Researcher: The target is a Xanthomonadales ADP-ribosyl-(dinitrogen reductase) hydrolase, possibly one domain of it.

Target sequence: MIIPEPILAKIGTASHGNVSRREVEECFFNNAGRYATDTRPEHRSHGGSPTYWFVAETNHRRLLKIMFVRDGQDIHLKSAYPAAVHVAELFNRKTK

Starting minibinder: GYIVIVKIDVPSSKASKLLSKLKKVKATLEKENPGISLSFKYVNGEIITTITVKNPDVNKEVVEDIVDVIRDTGEEVLNQ

Modeller: The structures here are computed, and every effect on binding is a prediction drawn from them, not a measurement.

Researcher: I'm thinking about L29N for the binder. Is it worth it?

Modeller: Probably not; binding is predicted to fall sharply. Leu29, in the binder's first helix, only grazes the target's Ala84. With asparagine there, no reliable bound arrangement emerges, which so slight a contact doesn't explain.

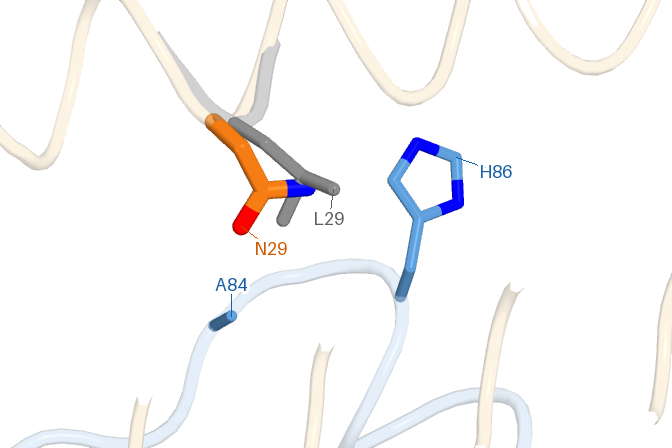
L29N laid onto the starting pose near the target's Ala84 and His86, with the old side chain gray, the new one orange and target residues blue. Throughout, dashed lines are the polar contacts of just the one model drawn; the text counts only contacts that most of the models share.

Researcher: Is T28S/E32V/D68W worse at binding than the starting design?

Modeller: No, it's predicted to be better, and becomes the best design so far. In the binder's second helix, Asp68 formed a salt bridge with the target's Arg40; tryptophan instead lies against Asp38, Arg40, Trp53, Leu90 and Lys94, while the binder's Asp65 takes up the bridge. Ser28 hydrogen-bonds to the target's His86, where threonine packed. Val32 gives up a hydrogen bond to the target's Val85 backbone but covers Pro82, Ala83 and Ala84. Burying more surface plausibly helps, though the swaps share the credit.

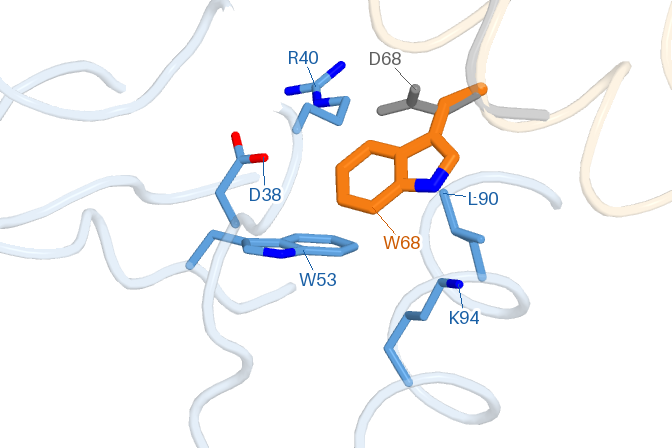
D68W with the target's Asp38, Arg40, Trp53, Leu90 and Lys94.

Researcher: Would adding E64M improve our hit against the target?

Modeller: No, it's predicted to be a lateral change, so Glu64 stays. Methionine trades a hydrogen bond to the target's His43 for packing on Glu42. The binder's Glu61 picks up His43, perhaps compensating.

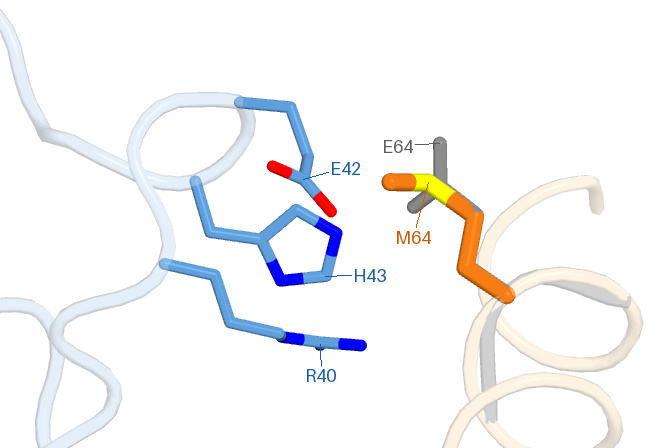
E64M with the target's Arg40, Glu42 and His43.

Researcher: Could N59K cost the binder some of its grip?

Modeller: Yes, the predicted grip loosens greatly. Asn59, in a binder loop, packs against and hydrogen-bonds to the target's His16. Lysine does too, but brings positive charge near the target's Lys10, and the binder's Glu61 loses its bond to Ser79. Repulsion is a likely contributor.

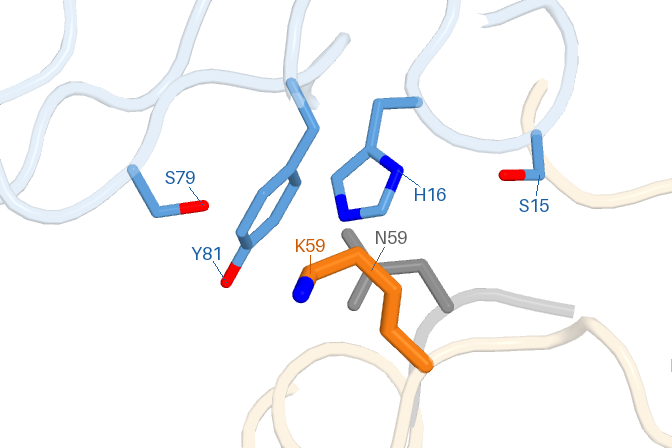
N59K with the target's Ser15, His16, Ser79 and Tyr81.

Researcher: Characterise the binding outcome of D57K/E64S/D72E.

Modeller: Predicted binding is essentially unchanged, so none is kept. Binder position 57 only brushes the target's Ser15 either way. Ser64 still bonds to the target's His43 and adds a hydrogen bond to Arg40. Glu72 retains aspartate's contacts with the target's Leu90 and Lys94, but drops the Arg93 salt bridge.

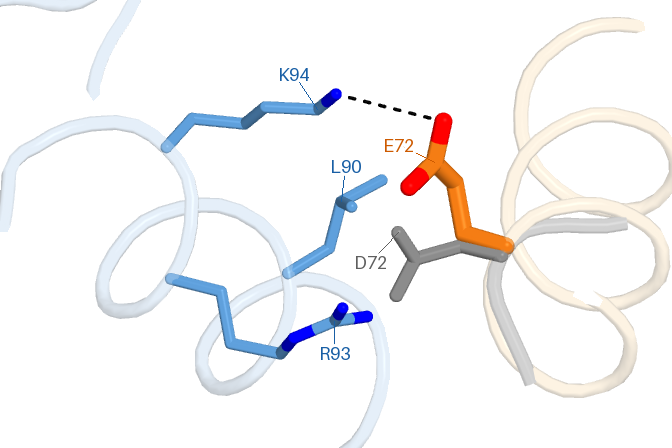
D72E with the target's Leu90, Arg93 and Lys94.

Researcher: How about W68Y? Is it worthwhile?

Modeller: Probably not; a large loss of binding is predicted. Tyrosine still meets the target's Arg40, Leu90 and Lys94, but misses Asp38 and Trp53. This lone swap suggests that tryptophan's broader double ring is needed to span the patch.

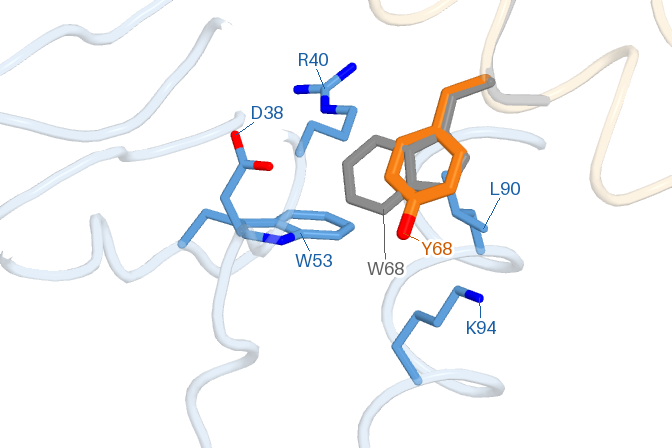
W68Y with the target's Asp38, Arg40, Trp53, Leu90 and Lys94.

Researcher: Is L29D/E61G/E64M worse at binding than the best design so far?

Modeller: Yes, far worse in the prediction. Gly61 loses glutamate's hydrogen bond to the target's Ser79 and its packing on Tyr81, leaving a backbone bond to that tyrosine. Asp29 and Met64 hardly reach the target. E64M alone was tolerated, so suspicion falls on the new charge at 29 or on glycine, which tends to destabilise helices.

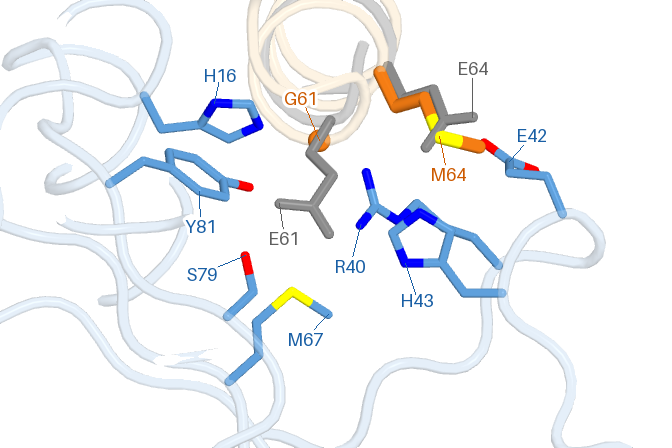
E61G and E64M with target residues including Arg40, His43, Ser79 and Tyr81.

Researcher: Would adding L29N to the best design so far improve our hit?

Modeller: Yes, an improvement is predicted, and it's carried forward. Leucine skimmed the target's Ala84 and Val87; asparagine skims His86. Nearby, the binder's Ser28 gains packing and a backbone hydrogen bond with His86, and Glu61 gains a salt bridge to the target's Lys10. The benefit seems indirect. The same swap fared badly in the starting design, so its effect apparently depends on the swaps made since.

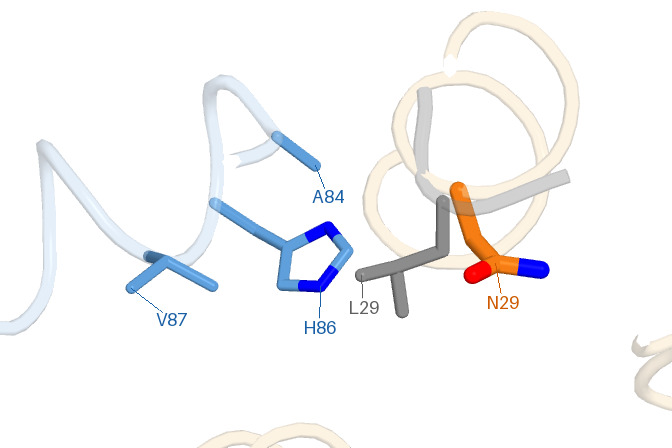
L29N with the target's Ala84, His86 and Val87.

Researcher: Could K23D/F40H/T73L weaken the grip?

Modeller: No, the modelled grip tightens, making this the best design so far. Thr73, in the second helix, scarcely reached the target's Arg93; leucine rests against it, plausibly along the arginine's hydrocarbon stem. Binder positions 23 and 40 make no lasting target contact before or after, and the bridge from Glu61 to the target's Lys10 disappears. Leu73 is the visible gain, but it isn't tested alone.

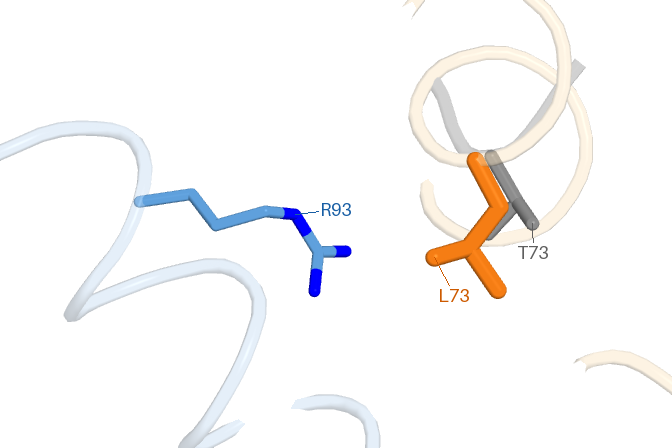
T73L with the target's Arg93.

Researcher: Characterise the outcome of E61Q/V69I/D72E.

Modeller: Predicted binding is severely impaired. The new side chains keep their predecessors' target partners: Ser79 and Tyr81 for Gln61, His86 and Leu90 for Ile69, and Leu90, Arg93 and Lys94 for Glu72. Elsewhere, the binder's Asn59 loses its hydrogen bond to His16, and Leu73 leaves Arg93. Extra bulk may shift the helix, but the contacts identify no single culprit.

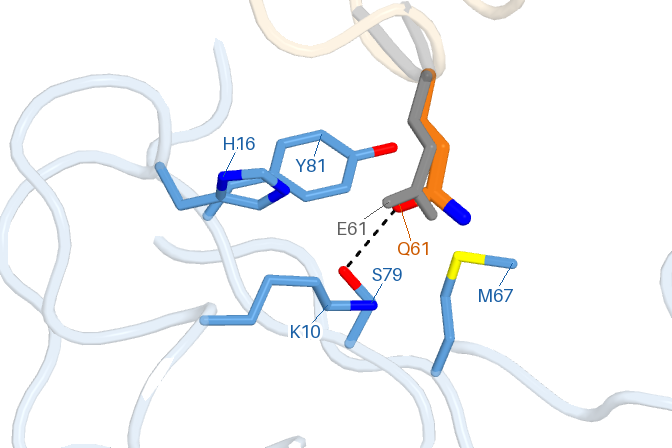
E61Q with target residues including His16, Met67, Ser79 and Tyr81.

Researcher: Is S28W/E64D/D72S worth making?

Modeller: Probably not; binding is expected to drop steeply. Trp28 lies across the target's Ala84, Val85 and His86, but forfeits serine's hydrogen bonds, and the binder's Val32 loses its packing. Ser72 gives up the salt bridges to the target's Arg93 and Lys94, while Asp64 keeps His43. Crowding at 28 and lost charge at 72 could both contribute.

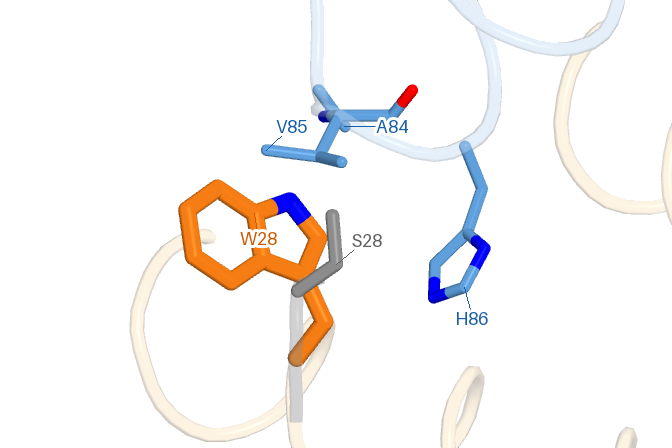
S28W with the target's Ala84, Val85 and His86.

Researcher: Does D57S/D65E/V69L bind worse than the best design so far?

Modeller: Yes, it's predicted to be much worse. The binder's Asp65 bridges the target's Arg40 and Lys65; the longer glutamate bridges only Lys65. Leu69 keeps valine's contact with the target's His86 but loses Leu90, and the binder's Trp68 slips off Asp38 and Trp53. Ser57 remains peripheral. This helix face may need its shorter side chains to sit properly.

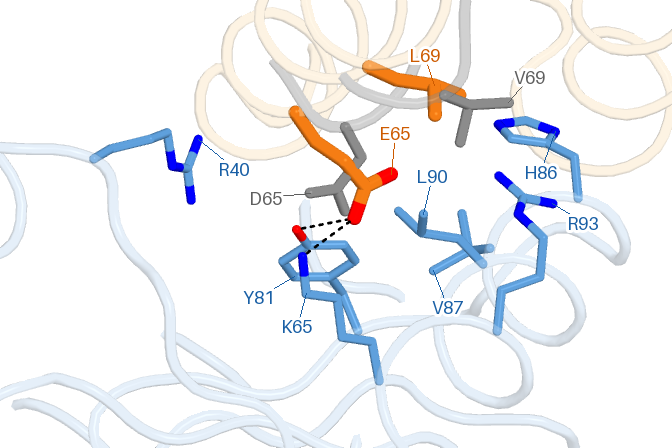
D65E and V69L with target residues including Arg40, Lys65, His86 and Leu90.

Researcher: Would E76D improve our hit?

Modeller: No, the prediction is a sideways move, and Glu76 stays. It only flanks the target's Arg93, and the shorter aspartate makes no steady contact, so little seems at stake.

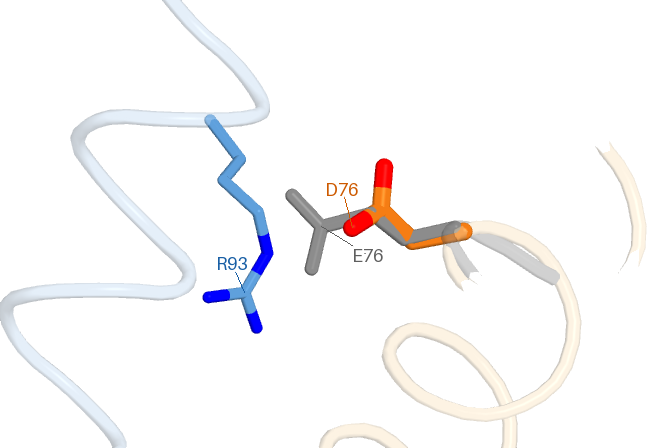
E76D with the target's Arg93.

Researcher: Could E61D cost some grip?

Modeller: No, the predicted grip stays as before, and the swap isn't kept. Aspartate loses the hydrogen bond to the target's Ser79 but still rests on Tyr81, suggesting that bond is dispensable.

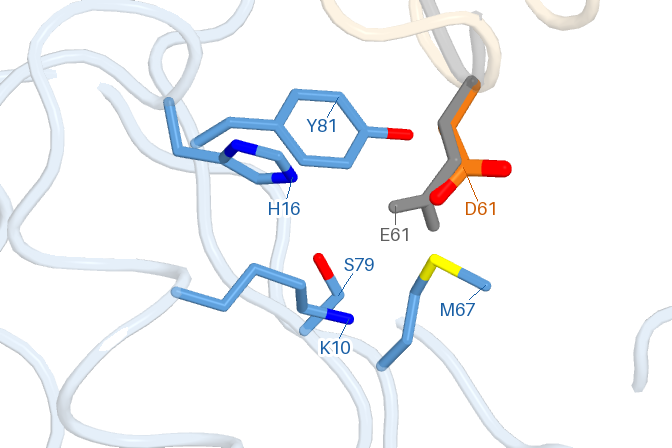
E61D with target residues including Ser79 and Tyr81.

Researcher: Characterise the outcome of E61Q alone.

Modeller: Binding is predicted to be unchanged, so Glu61 remains. Glutamine also keeps the target's Tyr81 and drops Ser79, so the charge looks optional. That points the earlier E61Q/V69I/D72E loss toward its other swaps or their combination.

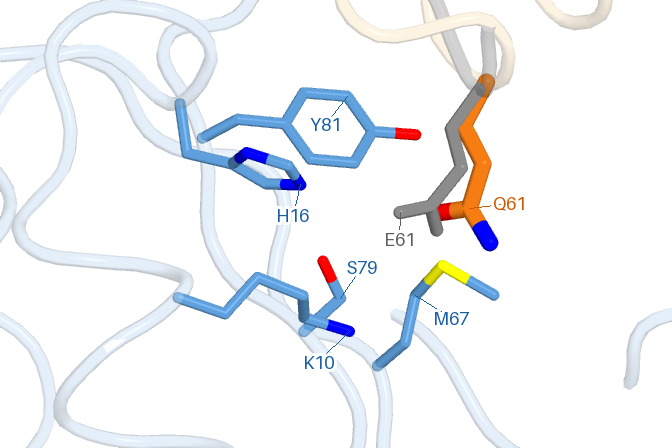
E61Q with target residues including Ser79 and Tyr81.

Researcher: I'm considering V25K/E61D/I66S. Is it worth it?

Modeller: Probably not; binding is predicted to fall. Val25 packed on the target's His86, whereas lysine moves to Val85. The binder's Ser28 loses its hydrogen bonds to both, though Asn29 picks up their backbone. Position 66 has little target contact either way, but serine might weaken the binder's core. E61D was neutral alone, making the other two likelier causes.

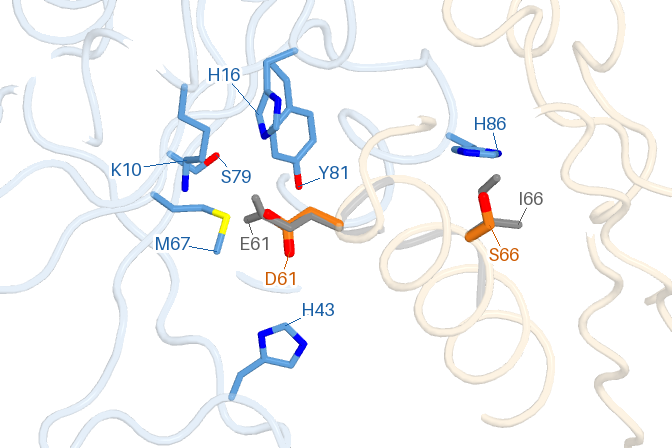
E61D and I66S with target residues including Ser79, Tyr81 and His86.

Researcher: Is E64L/D65E/V69A worse than the best design so far?

Modeller: Yes, predicted binding is far worse. Leu64 loses the hydrogen bond to the target's His43, Glu65 again misses Arg40, and Ala69 leaves Leu90 and hardly reaches His86. Alanine may underfill that spot, but D65E is an equal suspect.

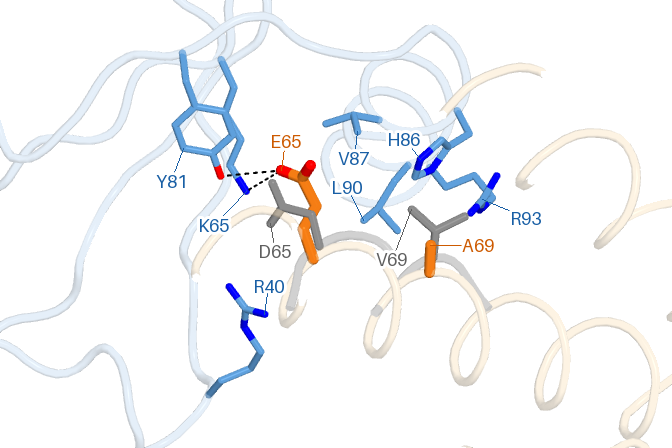
D65E and V69A with target residues including Arg40, Lys65, His86 and Leu90.

Researcher: Which design is best overall?

Modeller: The one carrying K23D/T28S/L29N/E32V/F40H/D68W/T73L. It is predicted to bind far better than the start, with a confidently modelled interface.

Its sequence: GYIVIVKIDVPSSKASKLLSKLDKVKASNEKVNPGISLSHKYVNGEIITTITVKNPDVNKEVVEDIVWVIRDLGEEVLNQ

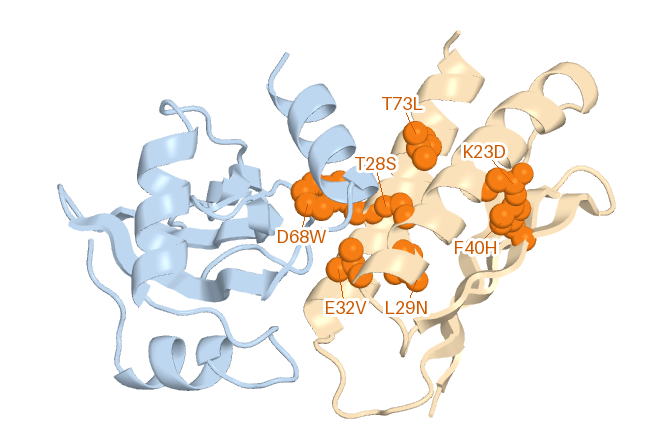
The final complex, with the target pale blue, the binder pale orange and side chains that differ from the start as orange spheres.

Researcher: What does this target want from a binder?

Modeller: On the binder's second helix, the predictions favor tryptophan at 68, spanning the target's Asp38, Arg40, Trp53, Leu90 and Lys94. Around it, they favor Asp65 between the target's Arg40 and Lys65, Val69 against His86 and Leu90, an acid at 72 facing Arg93 and Lys94, and Leu73 on Arg93.

On the first helix, they favor compact side chains along the target's Pro82 to His86: Val25, a hydrogen-bonding Ser28 and Val32, with Asn29 helping only once the earlier swaps are in place. In the loop, they favor neutral Asn59 against the target's His16. Binder positions 61, 64 and 76 tolerate some variation.

The clearest things to avoid are lysine at 59 and tyrosine at 68. Resizing 65 or 69, bulk at 28, lysine at 25 and glycine at 61 also look unfavorable in the predictions, though each appears only alongside other swaps.